The surface this binder covers, on a Panacea domain-containing protein from Campylobacter, centres on a patch of aromatic and aliphatic side chains. An acidic loop lies to one side and a helix rich in charged residues to the other. The binder, a 91-residue minibinder, lays its second and third helices across this surface. All structures and outcomes here are computed, so they forecast binding rather than measure it.

Target sequence: MLNYKAAIQAVDYIVKRASPDSLLDKLTILKLLFFAERYSLRKYFQSITNDQFCAMRCGPVASATYDIISFKDTVPIEQKDYAKDIISKIPPYFVKSNGSLLIRDDYDELSDTDIEALDFSIEQFGQYSSSKLIDITHKYKEWNRFEKKLRESDTSFKMEIDDFFEKTNDKTLEYSIIPDERVKISQEFYKEAIFDR

Starting binder sequence: MPTLEELLEEAKEMLRELVEEGKPIAPKINRIIMGLVEVAKRESGETAEDAREVVKELARIKIGEQAPGIKDKAREVIRDLEERIERVRRR

Structure prediction before any mutation:
């Protein structure tokens, strides 16, 4: 189930840390969130947001988070009200931090491990253009398995969390700071927590 | 390095604060889970098994944090933690 408070705080954290003007385009935000999610699952077997990721032509997208930061009519009013206090939609494609969360302790819906994952994503990938970020995400298995289907249609496909634990062939994109042994343990714990009925 | 008992007590207090005060669990839960994962790795026998079971219980609480009935689930886990702490103390 989506943790919408964590998702909104994570977006605010990204916008403030990745942009000196506290203003960032939605596409960049969503890709940095994907990289952080991948880090968090691989190192700590836990999602930051519990969002459902979908493969789209422009790369992986946290579906509920995308709707929230777009302030879509389908977003529950409670979630929009929480988001309004923290972030603002700046048309056509930007999100601005309202500055209501200032210090680490204000981000009380994010754990220290969530912050670690977000910092990793921003430091490793935050310098790239949105088009470069899309290209990078297309090399990961969790998206790449849908590449042919996405060329053939304008739909999206539900990504599988198990794929977030897979390696990529491009060593410059590997999360080498996370040992393979840790990733294997994380995958085992994730499966036990989710599938053990 | 925290002991199994210390981590179980921290988990219990965190869940009590959620149930009684509505406090978010995010600031504490991942550190407690990862401490328990380390206990499960370095220990054997009942100590490792208790750590693994509590990791699963806490992970499910985190996944369902926004779900209806989460406080009732948290109360169930608190009772389980109390039983495990009692057993650990008898060892």
């Amino acid at each position: 189930m989506l943790n919408y408070k964590a998702a909104i705080q994570a977006v605010d954290y990204i916008v403030k840390r990745a942009s000196p003007d506290s203003l960032l385009d939605k596409l960049t935000i969503l890709k940095l969130l994907f990289f952080a999610e991948r880090y968090s699952l691989r190192k700590y077997f836990q999602s930051i947001t519990n969002d459902q990721f979908c493969a789209m032509r422009c790369g992986p997208v946290a579906s509920a988070t995308y709707d929230i930061i777009s302030f879509k009519d389908t977003v529950p009013i409670e979630q929009k009200d929480y988001a309004k206090d923290i972030i603002s939609k700046i048309p056509p494609y930007f999100v601005k931090s309202n500055g209501s969360l200032l210090i680490r302790d204000d981000y009380d819906e994010l754990s220290d491990t969530d912050i670690e994952a977000l910092d990793f994503s921003i430091e490793q990938f935050g310098q790239y253009s949105s088009s470069k970020l899309i290209d990078i995400t297309h090399k990961y298995k969790e998206w790449n398995r849908f590449e042919k289907k996405l060329r053939e249609s304008d739909t999206s496909f539900k990504m599988e969390i198990d794929d977030f634990f897979e390696k990529t062939n491009d060593k410059t994109l590997e999360y080498s700071i996370i040992p393979d042994e840790r990733v294997k343990i994380s995958q085992e714990f994730y499966k036990e927590a989710i599938f053990d009925r | 390095m925290p002991t199994l008992e210390e981590l179980l007590e921290e988990a219990k207090e965190m869940l009590r604060e959620l149930v009684e005060e509505g406090k978010p669990i995010a600031p504490k839960i991942n550190r407690i889970i990862m401490g328990l994962v380390e206990v499960a790795k370095r220990e054997s026998g009942e100590t490792a098994e208790d750590a693994r079971e509590v990791v699963k219980e806490l992970a499910r609480i985190k996944i369902g944090e926004q779900a209806p009935g989460i406080k009732d689930k948290a109360r169930e886990v608190i009772r389980d933690l109390e039983e495990r702490i009692e057993r650990v103390r008898r060892r």

At the outset, the binder's Ile33, Met34, Val37 and Val55 gather around the target's Phe45, with the two valines also reaching Phe189. Binder residues Pro24, Ala26 and Pro27 rest on the acidic loop around target Glu109. Each mutant is compared with the template, the best design so far.

A26S, in the binder's second helix, is predicted to weaken binding. Ala26 sits against the target's Glu109 and Leu110, whereas the serine mutant cannot be placed reliably. A hydroxyl may suit this spot less well than a plain methyl group, but there are no new contacts to check that against.

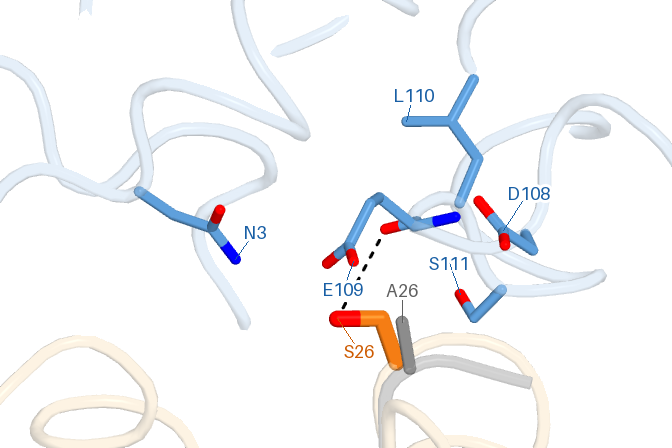
A26S near target Glu109 and Leu110, with the old side chain gray, the new one orange and target residues blue. Dashes in these pictures mark polar contacts in a single prediction; the discussion ignores those that don't recur across predictions.

With I63Q, in the third helix, the modelled interface improves. Ile63 leans on the target's Ile194, while Gln63 instead makes a backbone hydrogen bond to target Asn50. Since the bond involves backbone, the benefit may come from how the helix settles as much as from the new amide. This mutant becomes the template.

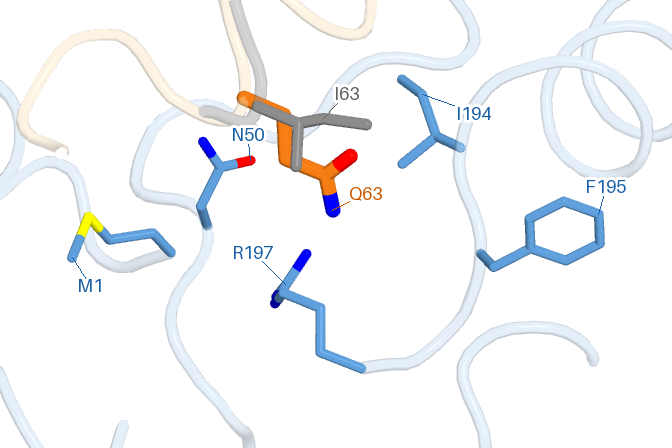
I63Q with target Met1, Asn50 and Ile194.

M34D brings a predicted loss. Met34, in the second helix, touches the target's Tyr44 and Phe45. Aspartate keeps Tyr44 and forms a salt bridge with target Arg182, but gives up Phe45, as does binder Val37. The ion pair probably cannot repay the lost nonpolar contact.

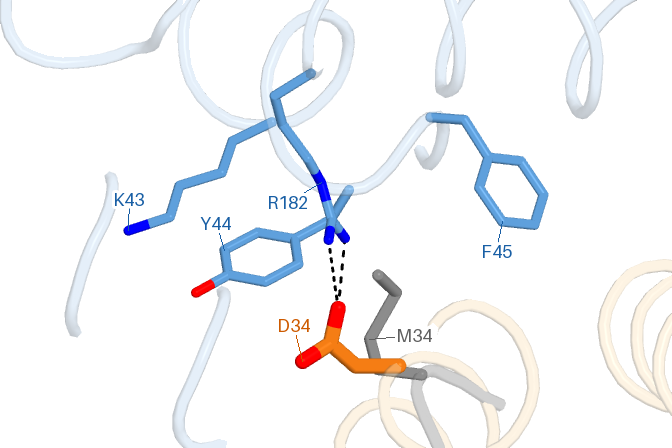
M34D with target Tyr44, Phe45 and Arg182.

The pair R52A and V55Y comes out far behind in the prediction. Both third-helix residues normally touch the target's Phe189, and Val55 also meets Phe45. The mutant has no dependable placement, so the cause could be the missing arginine, the bulky tyrosine or both.

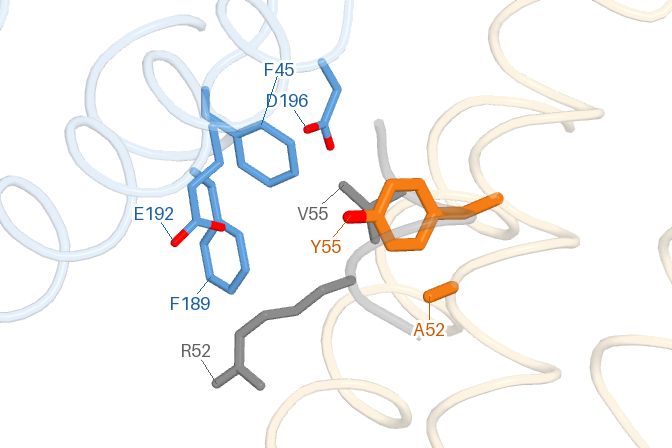
R52A and V55Y with target Phe45, Phe189 and Glu192.

Combining R31E and A67L is predicted to weaken binding. Binder position 31, in the second helix, has no steady target contact with either charge, and loop residue 67 touches the target's Met1 before and after. Binder Gln63 picks up target Ile194, but Pro24 and Gln66 lose the target's Glu109 and Lys5, respectively. These shifts do not single out either mutation.

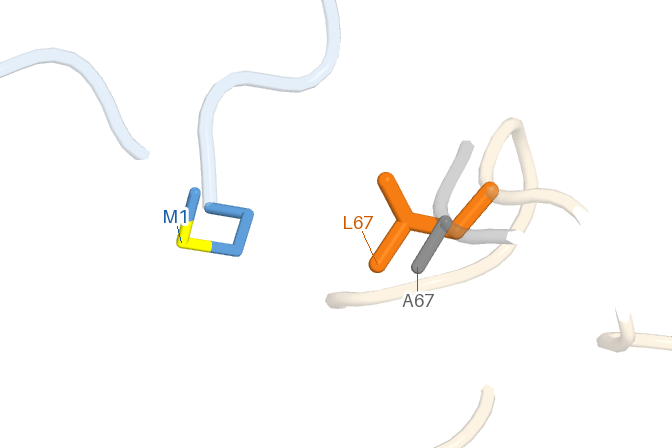
A67L beside target Met1.

The P27K mutant is predicted to bind worse. Like the proline it replaces in the second helix, lysine touches target Asp108, and it adds a salt bridge and a hydrogen bond with Asp105. However, binder Pro24 slips off Asp108, and Gln66 off target Tyr4. Proline's rigidity may be worth more here than an ion pair competing with water.

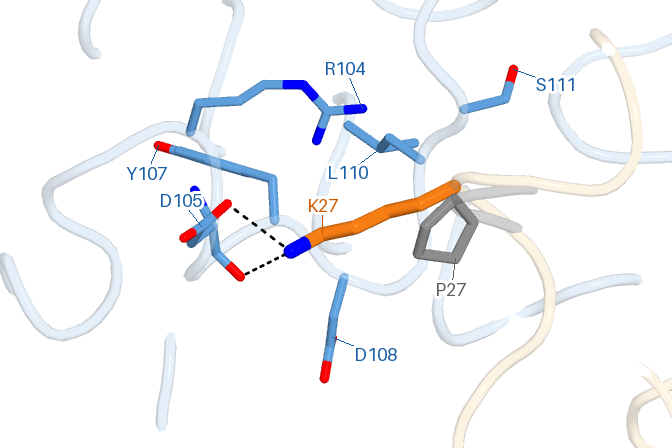
P27K with target Asp105 and Asp108.

With P24K and A26S, the modelled interface deteriorates. Lys24, in a binder loop, retains the proline's contacts with target Asp108 and Glu109 and forms salt bridges to both. Ser26 loses target Leu110, however, and binder Val37 leaves target Phe45. Because A26S is unfavorable alone, the lysine's own effect is unclear.

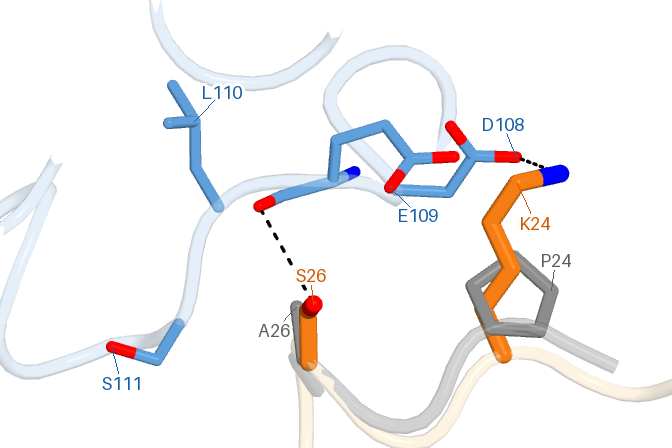
P24K and A26S with target Asp108, Glu109 and Leu110.

V55Y with K56R gives a large predicted loss. Tyr55 keeps the target's Phe189 but not Phe45. Next to it, Lys56 lies along target Glu192 and Ala193, whereas arginine only grazes Glu192. Binder Asn30 also loses its hydrogen bond to target Gln46. The larger side chains may disturb the seating of the third helix.

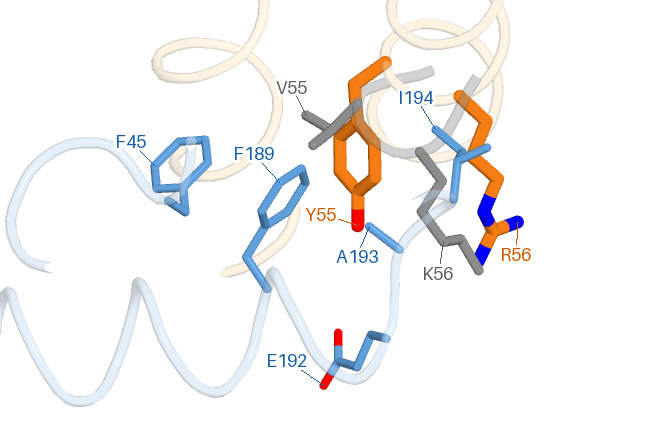
V55Y and K56R with target Phe45, Phe189, Glu192 and Ala193.

M34Y plus A67L is predicted to bind far worse. Leu67 still meets target Met1, but Tyr34 holds only Tyr44 of the target's aromatic pair, and binder Val37 also loses Phe45. The pattern echoes M34D and suggests that flexible methionine fits both rings better, although A67L may contribute.

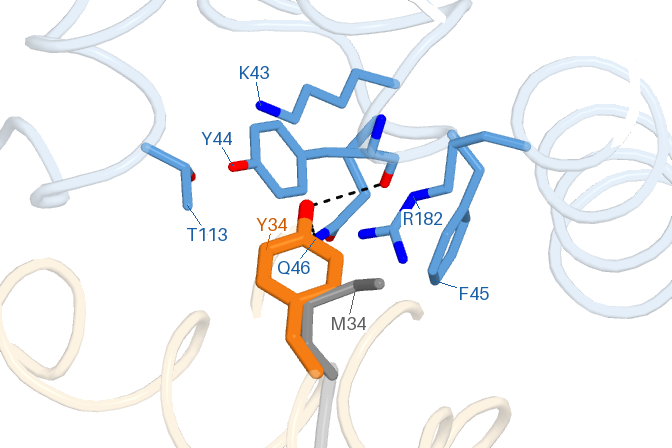
M34Y with target Tyr44 and Phe45.

Under R52I and K56F, the modelled interface deteriorates sharply. The original residues touch the target's Phe189, Glu192 and Ala193, and no trustworthy arrangement emerges for the mutant. Arginine and lysine offer a greasy stem with a positive tip, which plausibly suits this partly acidic helix better than purely hydrophobic groups.

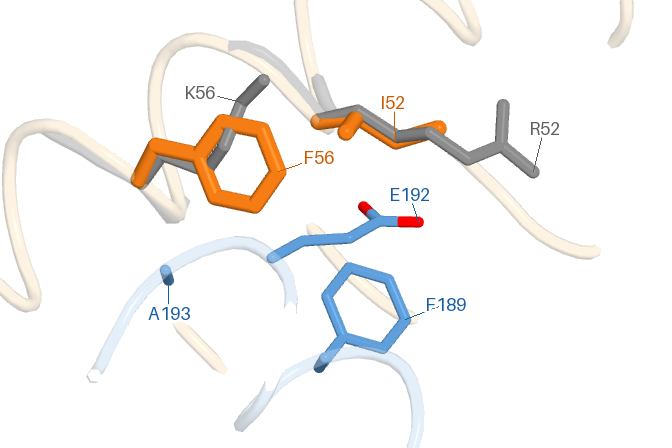
R52I and K56F, laid onto the earlier design's pose, with target Phe189, Glu192 and Ala193.

A26S with R60K comes out behind in the prediction. This time Ser26 keeps target Glu109 and Leu110 and hydrogen-bonds to the Glu109 backbone. In the third helix, Arg60 brushes target Glu192 and Ala193, while lysine brushes Arg197 instead. The contacts offer no clear explanation for the loss.

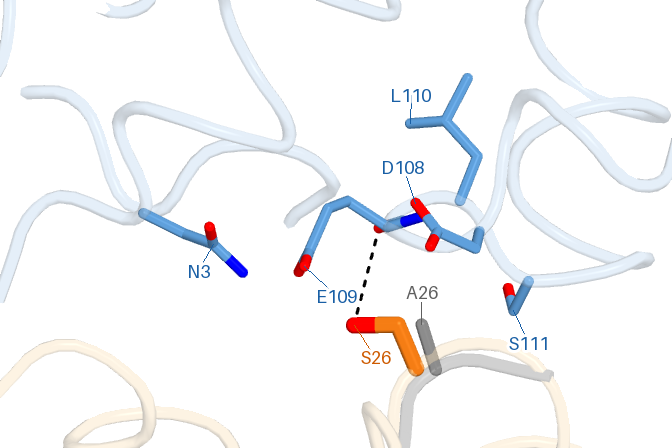
A26S with target Glu109 and Leu110.

M34L and K62Q together are predicted to weaken binding greatly. In the template, Met34 covers target Tyr44 and Phe45, and third-helix Lys62 forms a salt bridge with target Asp114. The mutant's position is too uncertain to read. Glutamine removes the charge and leucine adds branching, and either might matter.

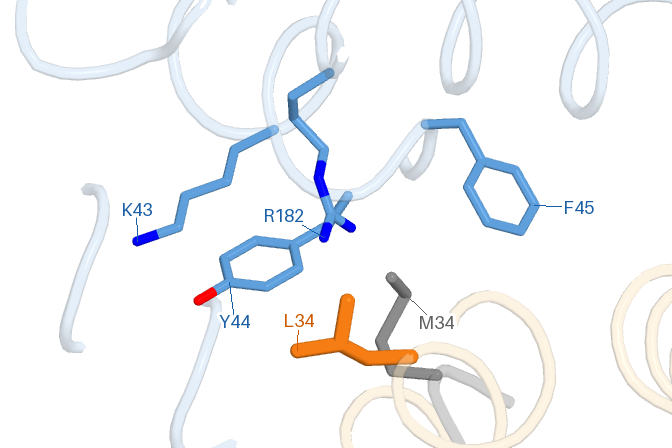
M34L with target Tyr44 and Phe45.

A59M with Q63V yields a predicted loss. Third-helix Ala59 only skims the target's Phe45 and Ala193, while methionine presses on both and on Gln46. Val63 lacks the backbone hydrogen bond to target Asn50. Meanwhile, binder Arg52 and Val55 leave target Phe189, and Lys41 leaves Ile185, so methionine may be propping the surfaces apart.

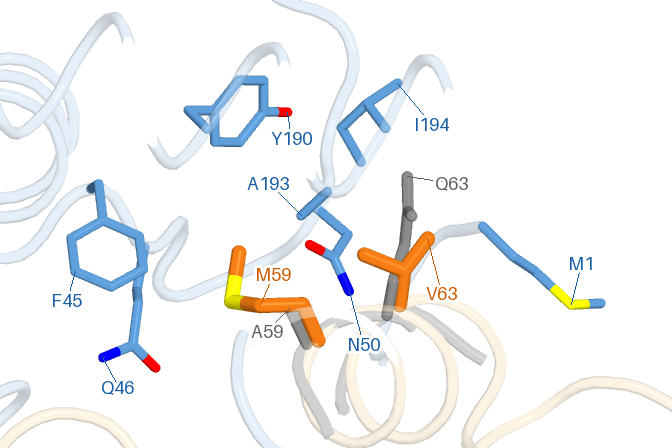
A59M and Q63V with target Phe45, Gln46, Asn50 and Ala193.

L18F with G64A is predicted to strengthen binding. Neither position, in the first and third helices respectively, contacts the target steadily before or after, and binder Pro24 loses target Glu109. The contacts therefore do not explain the gain. Phenylalanine might fill the binder's interior better, and alanine generally favors a helix more than glycine does. Both mutations enter the template.

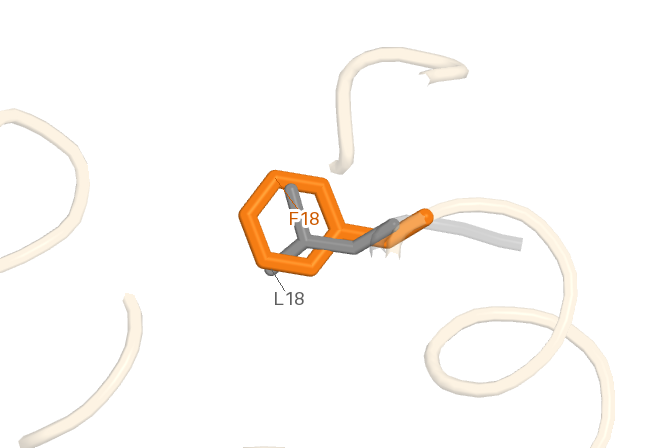
L18F, with no target residue close enough to be drawn.

K56L and K62Q produce a large predicted loss. They replace the lysine lying along target Glu192 and Ala193 and the one paired with target Asp114, leaving a complex that cannot be modelled with assurance. Removing positive charge beside these acidic residues is a plausible cause.

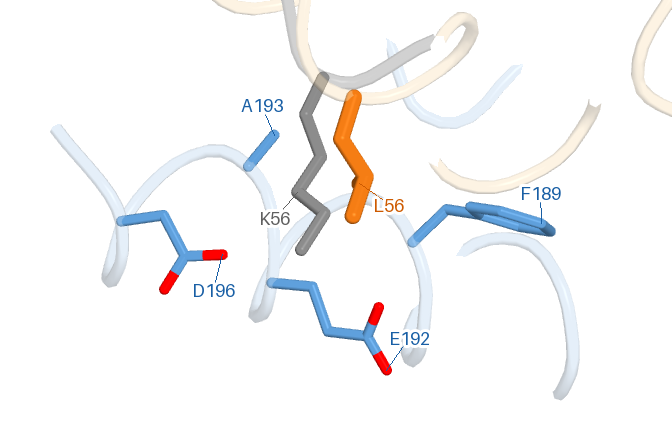
K56L with target Glu192 and Ala193.

The mutant carrying A26S and N30K is predicted to bind much worse. Asn30, in the second helix, hydrogen-bonds to the target's Gln46, Ser111 and Thr113. Lysine exchanges that network for a salt bridge with Asp114 and a hydrogen bond to the Ser47 backbone. Ser26 bonds to target Asn3 but loses Leu110. A short amide, able to both donate and accept hydrogen bonds, probably fits better at 30, though the serine confounds the comparison.

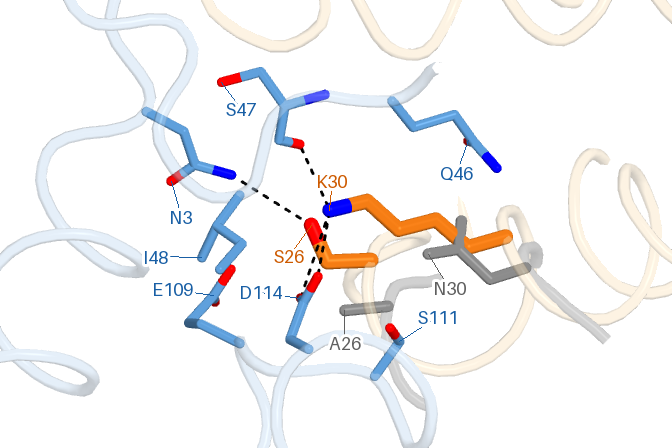
A26S and N30K with target Asn3, Gln46, Ser47, Ser111 and Asp114.

With P27I and A67I, the modelled interface deteriorates markedly. The isoleucines preserve the original contacts, with target Asp108 and Met1 respectively, but binder Gln66 loses target Tyr4 and Lys5. Extra bulk may displace the binder's loop, although so modest a change in contacts hardly accounts for the size of the loss.

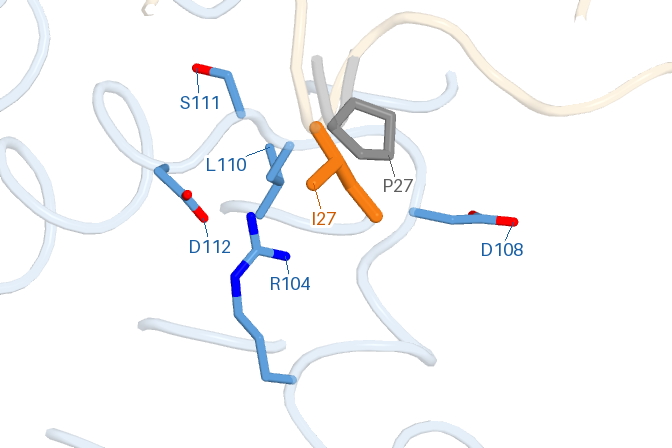
P27I with target Asp108 and Leu110.

A59V with V88A comes out ahead in the prediction. Valine turns alanine's glancing touch into firm contact with target Phe45 and Ala193, while position 88, in the fourth helix, has no steady target contact. Binder Ala40 gains target Phe189 and Arg52 pairs with Glu188, though Val55 leaves both target phenylalanines and Arg60 loses a hydrogen bond to Ala193. Valine may fill the gap without methionine's length, but its effect is not separated from V88A. Both mutations are kept.

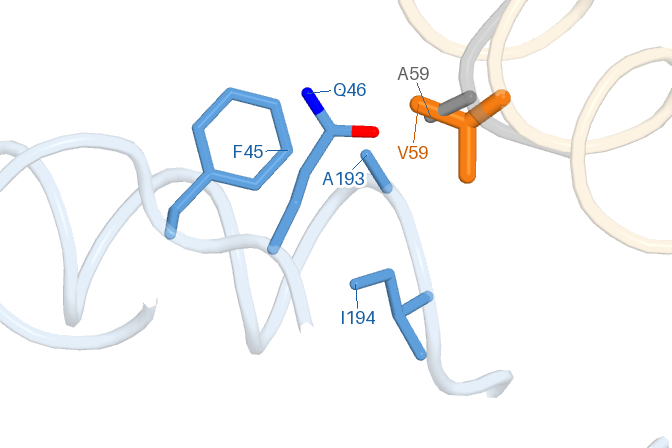
A59V with target Phe45 and Ala193.

This design, carrying L18F, A59V, I63Q, G64A and V88A, is the best overall. Its interface is modelled with confidence, and it is predicted to bind far better than the start.

Final binder sequence: MPTLEELLEEAKEMLREFVEEGKPIAPKINRIIMGLVEVAKRESGETAEDAREVVKELVRIKQAEQAPGIKDKAREVIRDLEERIERARRR

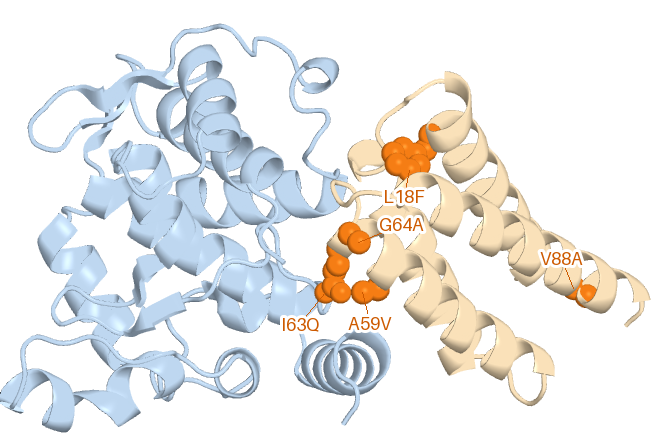
The whole final complex, with the target pale blue, the binder pale orange and side chains that differ from the start as orange spheres.

For this target, the predictions favor well-fitted nonpolar cover of its aromatic patch: binder Ile33, Met34 and Val59 on Phe45, Met34 also on Tyr44, and Val37 and Ala40 on Phe189. Beside the patch, they favor a short amide at binder position 30, bonding to target Gln46, Ser111 and Thr113. Long basic side chains at 41, 52 and 56 suit the target helix bearing Glu188 and Glu192, while binder Glu38 pairs with target Arg182. Lys62 is retained for its polar contacts, with target Asp114 in earlier templates and Gln46 in the final model. Glutamine is preferred to isoleucine at 63, and compact Pro24, Ala26 and Pro27 suit the target's acidic loop.

The predictions disfavor serine at binder position 26, lysine at 27 and aspartate at 34, each tested alone. Less certainly, since the evidence comes from paired mutations, they disfavor bulk at 55 and 67 and removing positive charge at 52, 56 or 62. Above all, they discourage trading an existing fit for a new salt bridge.